Mutating a nanobody against a Nitrobacteraceae metallophosphoesterase

A tryptophan sits on a target loop, just along the chain from a tyrosine, a glutamate and an arginine. It marks one part of a site made mostly of loops on this metallophosphoesterase from Nitrobacteraceae. Our binder is a nanobody, and both chains are numbered sequentially, without an antibody numbering scheme. Every structure and every change in binding here comes from a model's prediction, and none is measured.

Target: MKIWPLSDLHMELTRGWDLPGAADRPPFDVMVVAGDVMPGFARGVRWLAERVVDRPVIMVAGNHEHYGRDLDREIEKAREAATGTNVTVLQNSTAIVNGVLFLGATYWTDFDLFGTPIASMSVAAEMLNDYRKIRVDNYSRRLRPQHTLLRHRESRAFVEETLRAAPATMKRVLVTHHPVHPVGGRSRPHGHDLAGDQLAPAYMSDCSELFELGLDAAVSGHTHVSLDEIVGKTRLISNSKGYGPWTAGERWENPHFDPLFTFDI

Starting binder: QVKLEESGGGLVQAGGSLRLSCAASGSTFILDLMGWFRQAPGKEREFVADIRAIALTTYYADSVKGRFTIYRDNYKNTVYLQMNSLKPEDTAVYYCNAKDYDGGDEYWGQGTQVTVSS

Co-folded model of the target and the binder:
């Protein structure tokens, strides 16, 4: 099976770039979208359905899908928009495509990357737009780190239960927005080691115990990096564009983003 | 309201080093892009380097690659430019620049003078 993975297209922050047209795309069996296409998850579903018409698309929400919206209501709207299309929205749910099990959720983080979750939650609440621009409880309250921590725990329990129950011979691909292993954070620019980044626990988690339950690949986004590495027996993939171009003809944020990248499972 | 304040400029001999700093105040939220431009007398303002908030991806003008290093502290909303092996042609006013995405909100500092003597 050939997977076409990408994420963090941030079309609202992009000038002069769009997905490759049908004639310019790589051969693929399933497209996997690890979130942050645009604000409005239902809008992103329709946007993909209009562009990728003849192959299945698996999509999770990123944090930006919820901007200006309610966390849970936007998931509901996206599922409604996906009905009758080739786009499958995953949030604590599964899909089987050509005998491969896909598990998906936004996932969020446990804030525990460095063992200081309370301090990390405080930094996140102060500094991240997620906790200013997203609502919960049917638009009545501002999102707080405690709310995303709860969602992380629910998703983690869902993934563990699903992997334990799945047939041992079935290939298993986890799709999240927030990374489930810190290996992508180790390729940082000179002077920016991961251990010194007080915001890193809000971007990623170390969920490496999941890999022992039998996970063939994990596809993620959010950190706007390119990653193709093996941890144990699990292949970790990220192909994130990031922001931009800000002006047509300028560069996008991740110079290693490859809109034609595919991998086999 | 976001305000950018540069510091660390001054006079230095060729081959010397300086570190510029730019701190953002008036917002506690991460600025998506922070960087530096410079303008020498009689020349147009030119890009020097920038750095992204999350990916920490860096870009450098060809004229400064290998000599200048940009880095940032996201918690402090502060960007730094380490300038090594300085040349007289690096003499300019250095301006901090930042973007708070979604519609292209852009901020500029007042500038700090860097003078490299031969």
């Amino acid at each position: 099976m050939k997977i076409w993975p990408l994420s963090d297209l941030h079309m609202e922050l992009t000038r002069g770039w769009d997905l490759p047209g049908a004639a310019d795309r790589p051969p693929f069996d399933v497209m996997v979208v690890a979130g942050d296409v645009m604000p409005g998850f239902a809008r992103g579903v329709r946007w993909l359905a209009e562009r990728v018409v003849d192959r299945p698309v698996i999509m999770v929400a990123g944090n930006h899908e919820h901007y200006g919206r309610d966390l849970d209501r936007e998931i509901e709207k996206a599922r409604e928009a996906a009905t009758g299309t080739n786009v499958t929205v995953l949030q604590n749910s599964t899909a089987i495509v050509n005998g491969v099990l896909f598990l998906g959720a936004t996932y969020w983080t446990d804030f525990d990357l460095f063992g200081t979750p309370i301090a990390s939650m405080s930094v996140a609440a102060e500094m991240l737009n997620d906790y200013r621009k997203i609502r919960v409880d049917n638009y009545s309250r501002r999102l707080r780190p405690q709310h995303t921590l709860l969602r992380h725990r629910e998703s983690r329990a869902f993934v563990e239960e699903t992997l334990r129950a799945a047939p041992a011979t079935m290939k298993r691909v986890l799709v999240t927005h927030h990374p489930v292993h810190p290996v992508g954070g180790r390729s940082r620019p000179h002077g920016h080691d991961l251990a010194g980044d007080q915001l890193a626990p809000a971007y990623m988690s170390d969920c490496s115990e999941l890999f022992e339950l039998g996970l063939d690949a994990a596809v993620s986004g959010h950190t706007h990096v390119s990653l193709d590495e093996i941890v144990g027996k699990t292949r970790l993939i990220s192909n994130s564009k990031g922001y931009g171009p800000w002006t047509a003809g300028e560069r996008w944020e991740n110079p290693h983003f490859d809109p034609l990248f595919t991998f086999d499972i | 309201q976001v305000k950018l304040e540069e510091s660390g400029g001054g006079l230095v001999q060729a081959g010397g080093s300086l570190r510029l700093s730019c701190a953002a105040s008036g917002s506690t939220f991460i600025l998506d892009l922070m960087g530096w431009f410079r303008q020498a007398p009689g020349k147009e303002r030119e890009f020097v380097a920038d750095i992204r908030a999350i990916a920490l991806t860096t870009y450098y003008a060809d004229s400064v690659k290998g000599r200048f290093t940009i880095y940032r502290d996201n918690y402090k909303n502060t960007v730094y430019l380490q300038m090594n092996s300085l040349k007289p042609e690096d003499t300019a006013v250095y301006y901090c620049n930042a973007k708070d995405y979604d519609g292209g909100d852009e901020y500029w500092g007042q500038g700090t003078q860097v003078t490299v003597s031969s």

Mutations always refer to the binder. Each candidate is made from, and compared with, the working design, meaning the best one so far.

Problem. Binder T28, in CDR1, only grazes target E126 and M127. Does T28R leave binding intact?

Solution. No, it is predicted to impair binding, so T28 stays. The arginine remains on the fringe of the same residues and forms no salt bridge with E126. The contacts do not explain the loss.

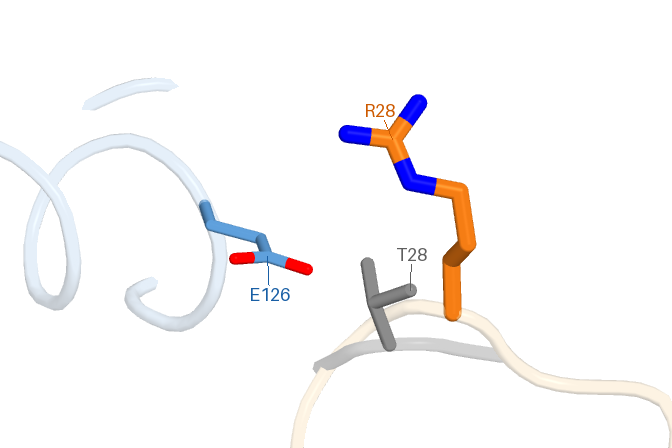
T28R near target E126, with the old side chain gray, the new one orange and target residues blue. The close-ups each come from a single predicted structure, whose polar contacts are dashed; the text goes by what most predictions agree on, which may be fewer bonds.

Problem. Binder R52, in CDR2, rests against target E253 but lies close to the like charge of target R251. Does R52F make this a better binder?

Solution. Yes, a far better one by prediction, and it becomes the working design. Phenylalanine keeps the E253 contact, probably helping by supplying a flat, neutral surface where positive charges were crowded. Elsewhere, binder Y75 gains a hydrogen bond to target E126, and the backbone of binder T28 gains one to target R132, though binder F29 loses contact with that arginine.

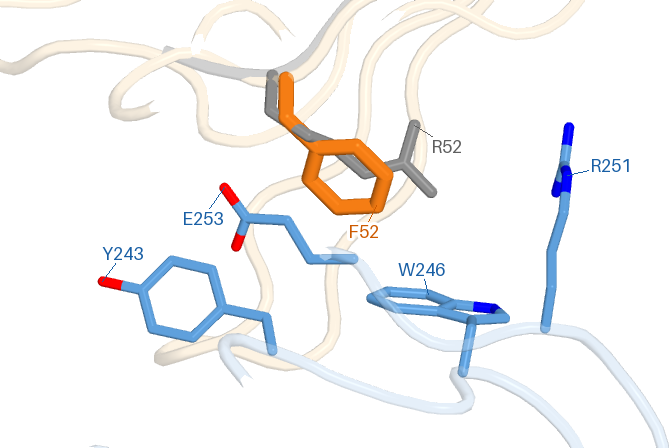
R52F among target Y243, W246, R251 and E253.

Problem. Binder L56, in CDR2, leans on target R188, and binder K99, in CDR3, on target W246. Will the target be bound less tightly after L56D+K99I?

Solution. Yes, much less tightly, the model predicts, and we keep neither mutation. The candidate cannot be placed reliably, so there are no new contacts to read. Losing leucine's nonpolar surface or lysine's reach and charge could each be responsible.

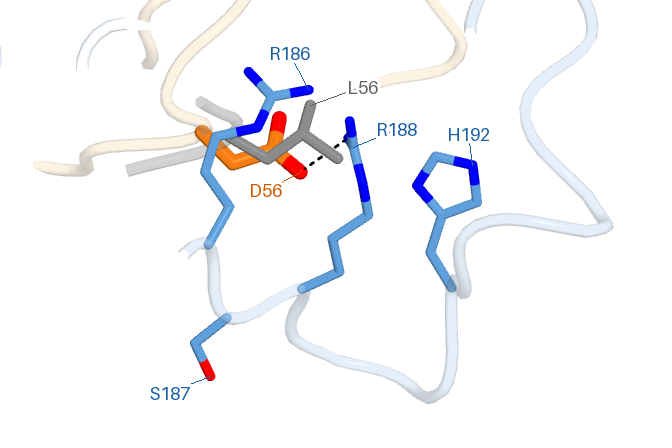
L56D near target R186, S187, R188 and H192.

Problem. Binder Y101, in CDR3, nestles against target L13, Y243 and W246. What happens to binding when the binder carries Y101F?

Solution. Predicted binding deteriorates, and tyrosine stays. Phenylalanine touches the same residues, while binder K99 slips off target W246 and binder F52 reaches it. The missing hydroxyl evidently matters to the model, but no hydrogen bond from it appears, so the reason is unclear.

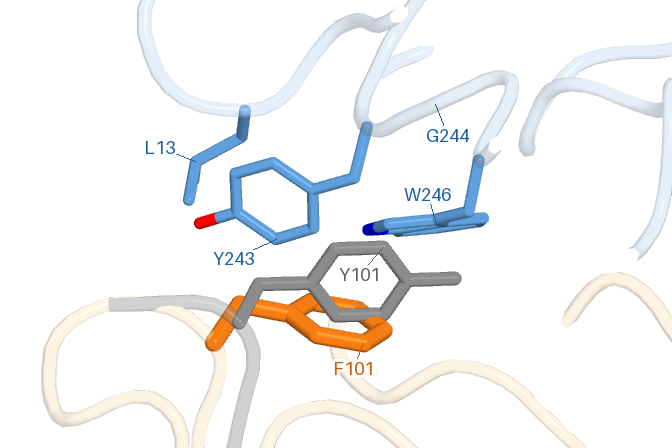
Y101F beside target L13, Y243, G244 and W246.

Problem. In CDR2, binder F52 lies against target E253 and binder L56 against target R188. How would F52M+L56D change engagement with the target?

Solution. It greatly weakens predicted engagement, and the pair is dropped. Again the model finds no trustworthy arrangement. L56D is common to both such candidates, which casts suspicion on aspartate even beside a target arginine, but it is never tested alone.

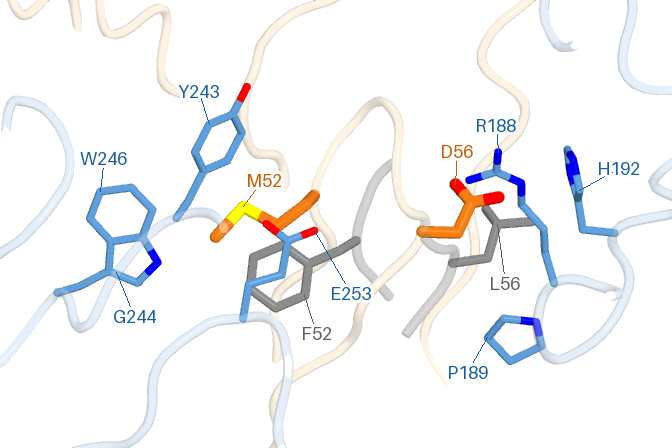
F52M+L56D, with target R188, P189, H192, Y243, W246 and E253.

Problem. In CDR2, binder T57 touches target P255, while binder Y59 lies along target R251 and hydrogen bonds to the backbone of target W252 and E253. Tell me if T57H+Y59Q compromises binding.

Solution. It doesn't; it strengthens predicted binding, and both mutations enter the working design. H57 hydrogen bonds to the backbone of target H224 and spreads across target E253, N254 and P255. Q59 gives up the backbone bonds for a hydrogen bond to R251. Histidine plausibly bridges neighboring loops, and an amide suits an arginine partner, but we cannot divide the credit.

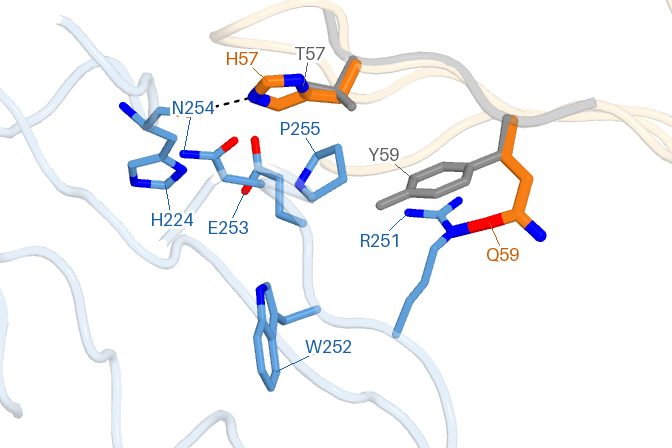
T57H+Y59Q with target H224 and the stretch from R251 to P255.

Problem. Binder D32, in CDR1, contacts target Y243, and binder D50, in CDR2, forms a salt bridge with target R251. Does D32N+D50E leave binding intact?

Solution. Yes, predicted binding is essentially untouched, and the working design stands. N32 still meets Y243, but E50 finds no lasting partner. Binder I30 also loses target M127 and L199, and binder D102 loses its salt bridge to target K133. The D50 bridge therefore looks dispensable, at least in this combination.

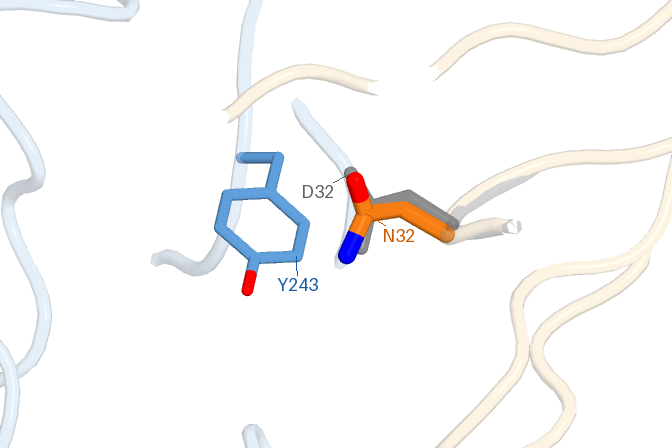
D32N next to target Y243.

Problem. In CDR3, binder K99 rests on target W246, which binder G104 only brushes. Does K99R+G104R make this a better binder?

Solution. Yes, the model says it does, and we carry both forward. R99 keeps the W246 contact and adds a salt bridge to target E250. R104 lies against W246 and hydrogen bonds to its backbone, while also touching target R15. Arginine's flat, charged tip suits an aromatic ring, and together these gains seem to outweigh the like charge of R15.

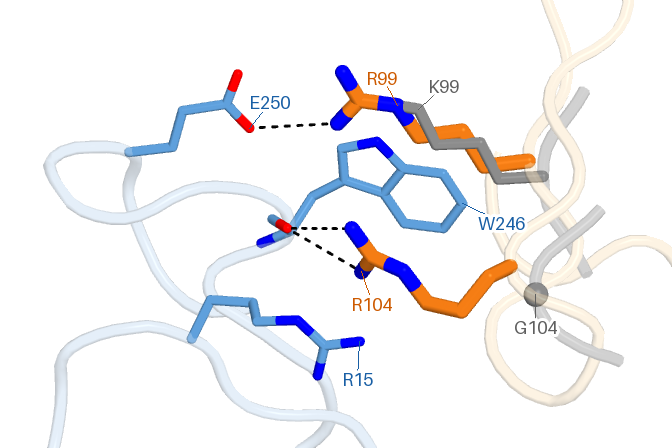
K99R+G104R around target R15, W246 and E250.

Problem. Binder Y101 still contacts target L13, Y243 and W246. Will the target be bound less tightly after Y101V?

Solution. Yes, less tightly in the prediction, so Y101 remains. Valine reaches the same neighbors, but binder R99 loses its bridge to target E250 and binder Y75 its hydrogen bond to target E126, despite some gains in CDR1. Since phenylalanine also falls short, the position seems to favor the whole tyrosine, hydroxyl included.

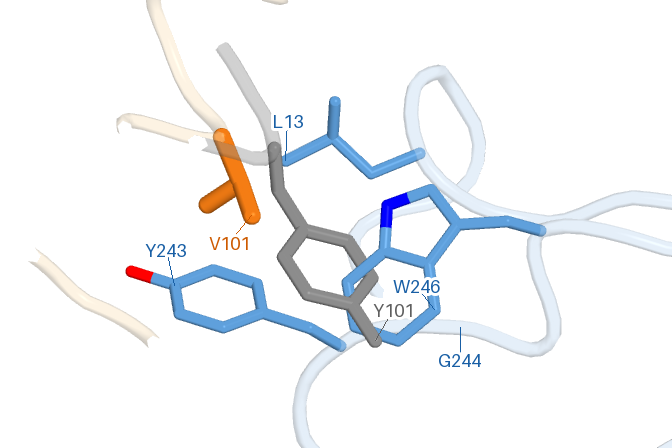
Y101V beside target L13, Y243, G244 and W246.

Problem. Binder A55, in CDR2, sits against target H224, and binder R99 engages target W246 and E250. What happens to binding when the binder carries A55G+R99S?

Solution. Predicted binding deteriorates sharply, and neither mutation is kept. The model cannot settle on a complex. Glycine removes a methyl group and may loosen CDR2, while serine lacks arginine's length and charge; either could be costly.

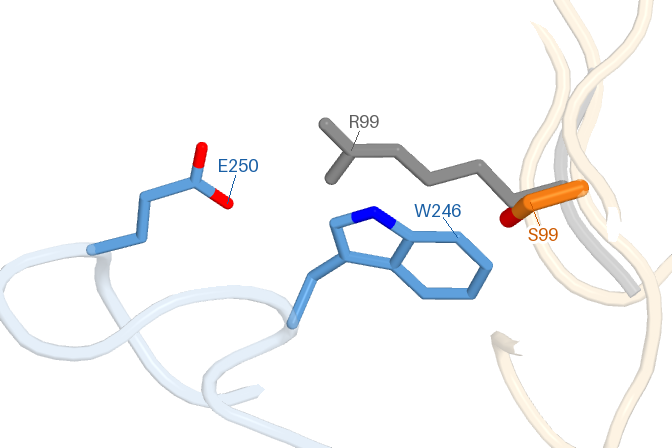
R99S, overlaid on the working design's pose, with target W246 and E250.

Problem. Binder A55 touches target H224, while binder R104 contacts target R15 and W246 and bonds to the latter's backbone. How would A55L+R104M change engagement with the target?

Solution. It weakens computed engagement greatly, and the working design is unchanged. L55 meets target G185, M204 and T223 instead of H224, and binder H57 shifts its hydrogen bond from the backbone of H224 to that of T223. M104 touches target L13 and W246 but loses the backbone bond. Extra bulk may displace CDR2, though the change in CDR3 could matter as much.

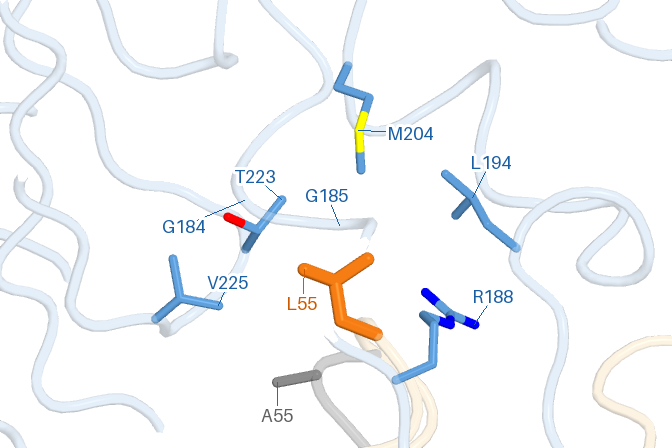
A55L amid target G184, G185, R188, L194, M204, T223 and V225.

Problem. In CDR2, binder I51 hardly reaches target H192, while binder L56 lies across target R188, P189 and H192. Tell me if I51W+L56R compromises binding.

Solution. Yes, predicted binding is badly compromised, and we discard both. W51 only skims R188. R56 gains a salt bridge with target D197, but sits against the positive R188 and leaves P189 and H192. The backbone of binder R72, in the framework, also loses its hydrogen bond to H192. The new bridge apparently cannot repay the disrupted fit along this loop, to which the bulky tryptophan may contribute.

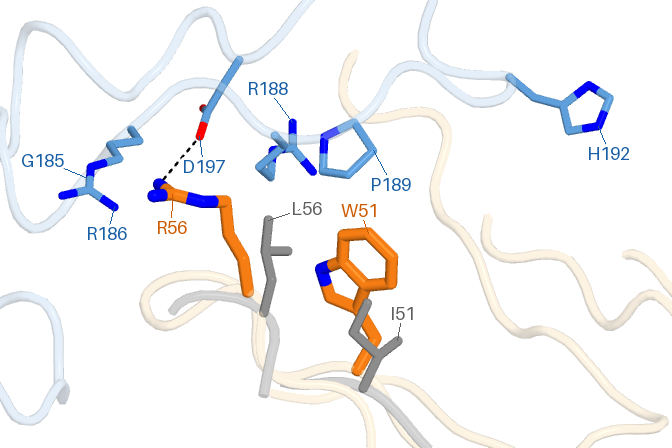
I51W+L56R near target R188, P189, H192 and D197.

Problem. Binder D50 pairs with target R251, and binder A55 contacts target H224. Does D50S+A55Q leave binding intact?

Solution. No, it impairs modelled binding, so neither is adopted. S50 has no stable contact. Q55 hydrogen bonds to the backbone of target G184 and S187 and touches target V225, but leaves H224. Because the D50 bridge was lost earlier without evident cost, position 55 is the likelier cause, although serine is not tested separately.

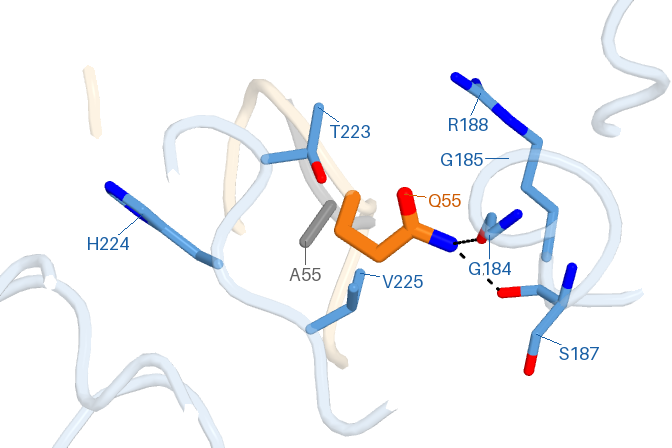
A55Q among target G184, S187, T223, H224 and V225.

Problem. Binder F52 now lies against target R251 and E253, and binder R99 engages target W246 and E250. Does restoring the original residues, F52R+R99K, make this a better binder?

Solution. No, a far worse one by prediction, and both reversions are rejected. K99 keeps the same partners. R52 forms a salt bridge with E253 and bonds to the backbone of target H224, but the binder shifts, and its A55 and H57 lose their hold on H224. Given the earlier gain from R52F alone, position 52 probably dominates: arginine seems to fit worse here even when it finds an acid.

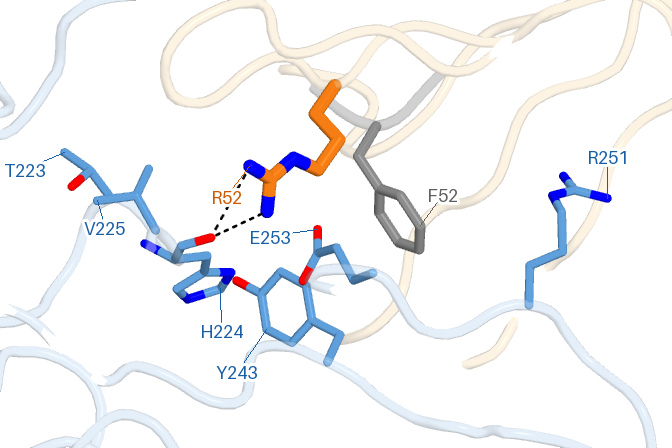
F52R with target T223, H224, V225, Y243, R251 and E253.

The best design overall carries R52F+T57H+Y59Q+K99R+G104R. It is predicted to bind far better than the starting nanobody, with a confidently modelled interface.

Final binder: QVKLEESGGGLVQAGGSLRLSCAASGSTFILDLMGWFRQAPGKEREFVADIFAIALHTQYADSVKGRFTIYRDNYKNTVYLQMNSLKPEDTAVYYCNARDYDGRDEYWGQGTQVTVSS

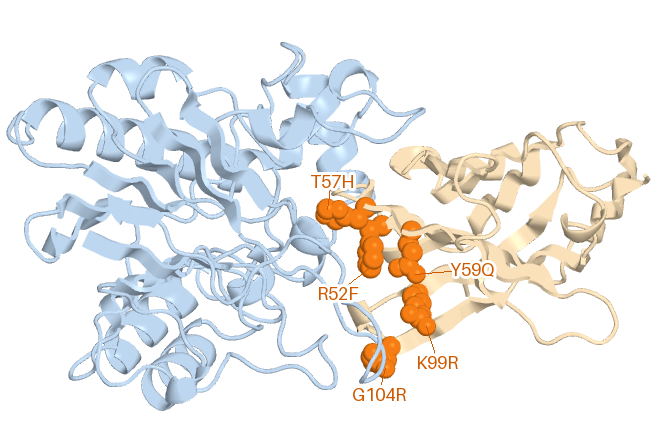
The final complex, with the target pale blue, the binder pale orange and the changed side chains as orange spheres.

So what does this target want? In the binder's CDR2, the predictions most clearly favor a neutral aromatic ring at 52, against target R251 and E253. They also favor histidine at 57 together with glutamine at 59, hydrogen bonding to the target's H224 backbone and R251. Small alanine at 55 and nonpolar leucine at 56 appear to suit target H224 and the loop from R188 to H192, though their replacements always come with a second mutation.

In CDR3, the predictions favor surrounding target W246 with tyrosine at 101 and arginines at 99 and 104, with 99 also reaching target E250. Binder F29, I30 and Y75 cover target M127 but are never varied, and the charges at 32 and 50 look negotiable.

The predictions argue against arginine at 28 or 52 and against trimming Y101. More tentatively, they disfavor a charge at 56, glycine or bulk at 55, and serine or isoleucine at 99. Above all, they give little reward for a new salt bridge or hydrogen bond when it comes with CDR2 displaced from its contacts on the target's loops.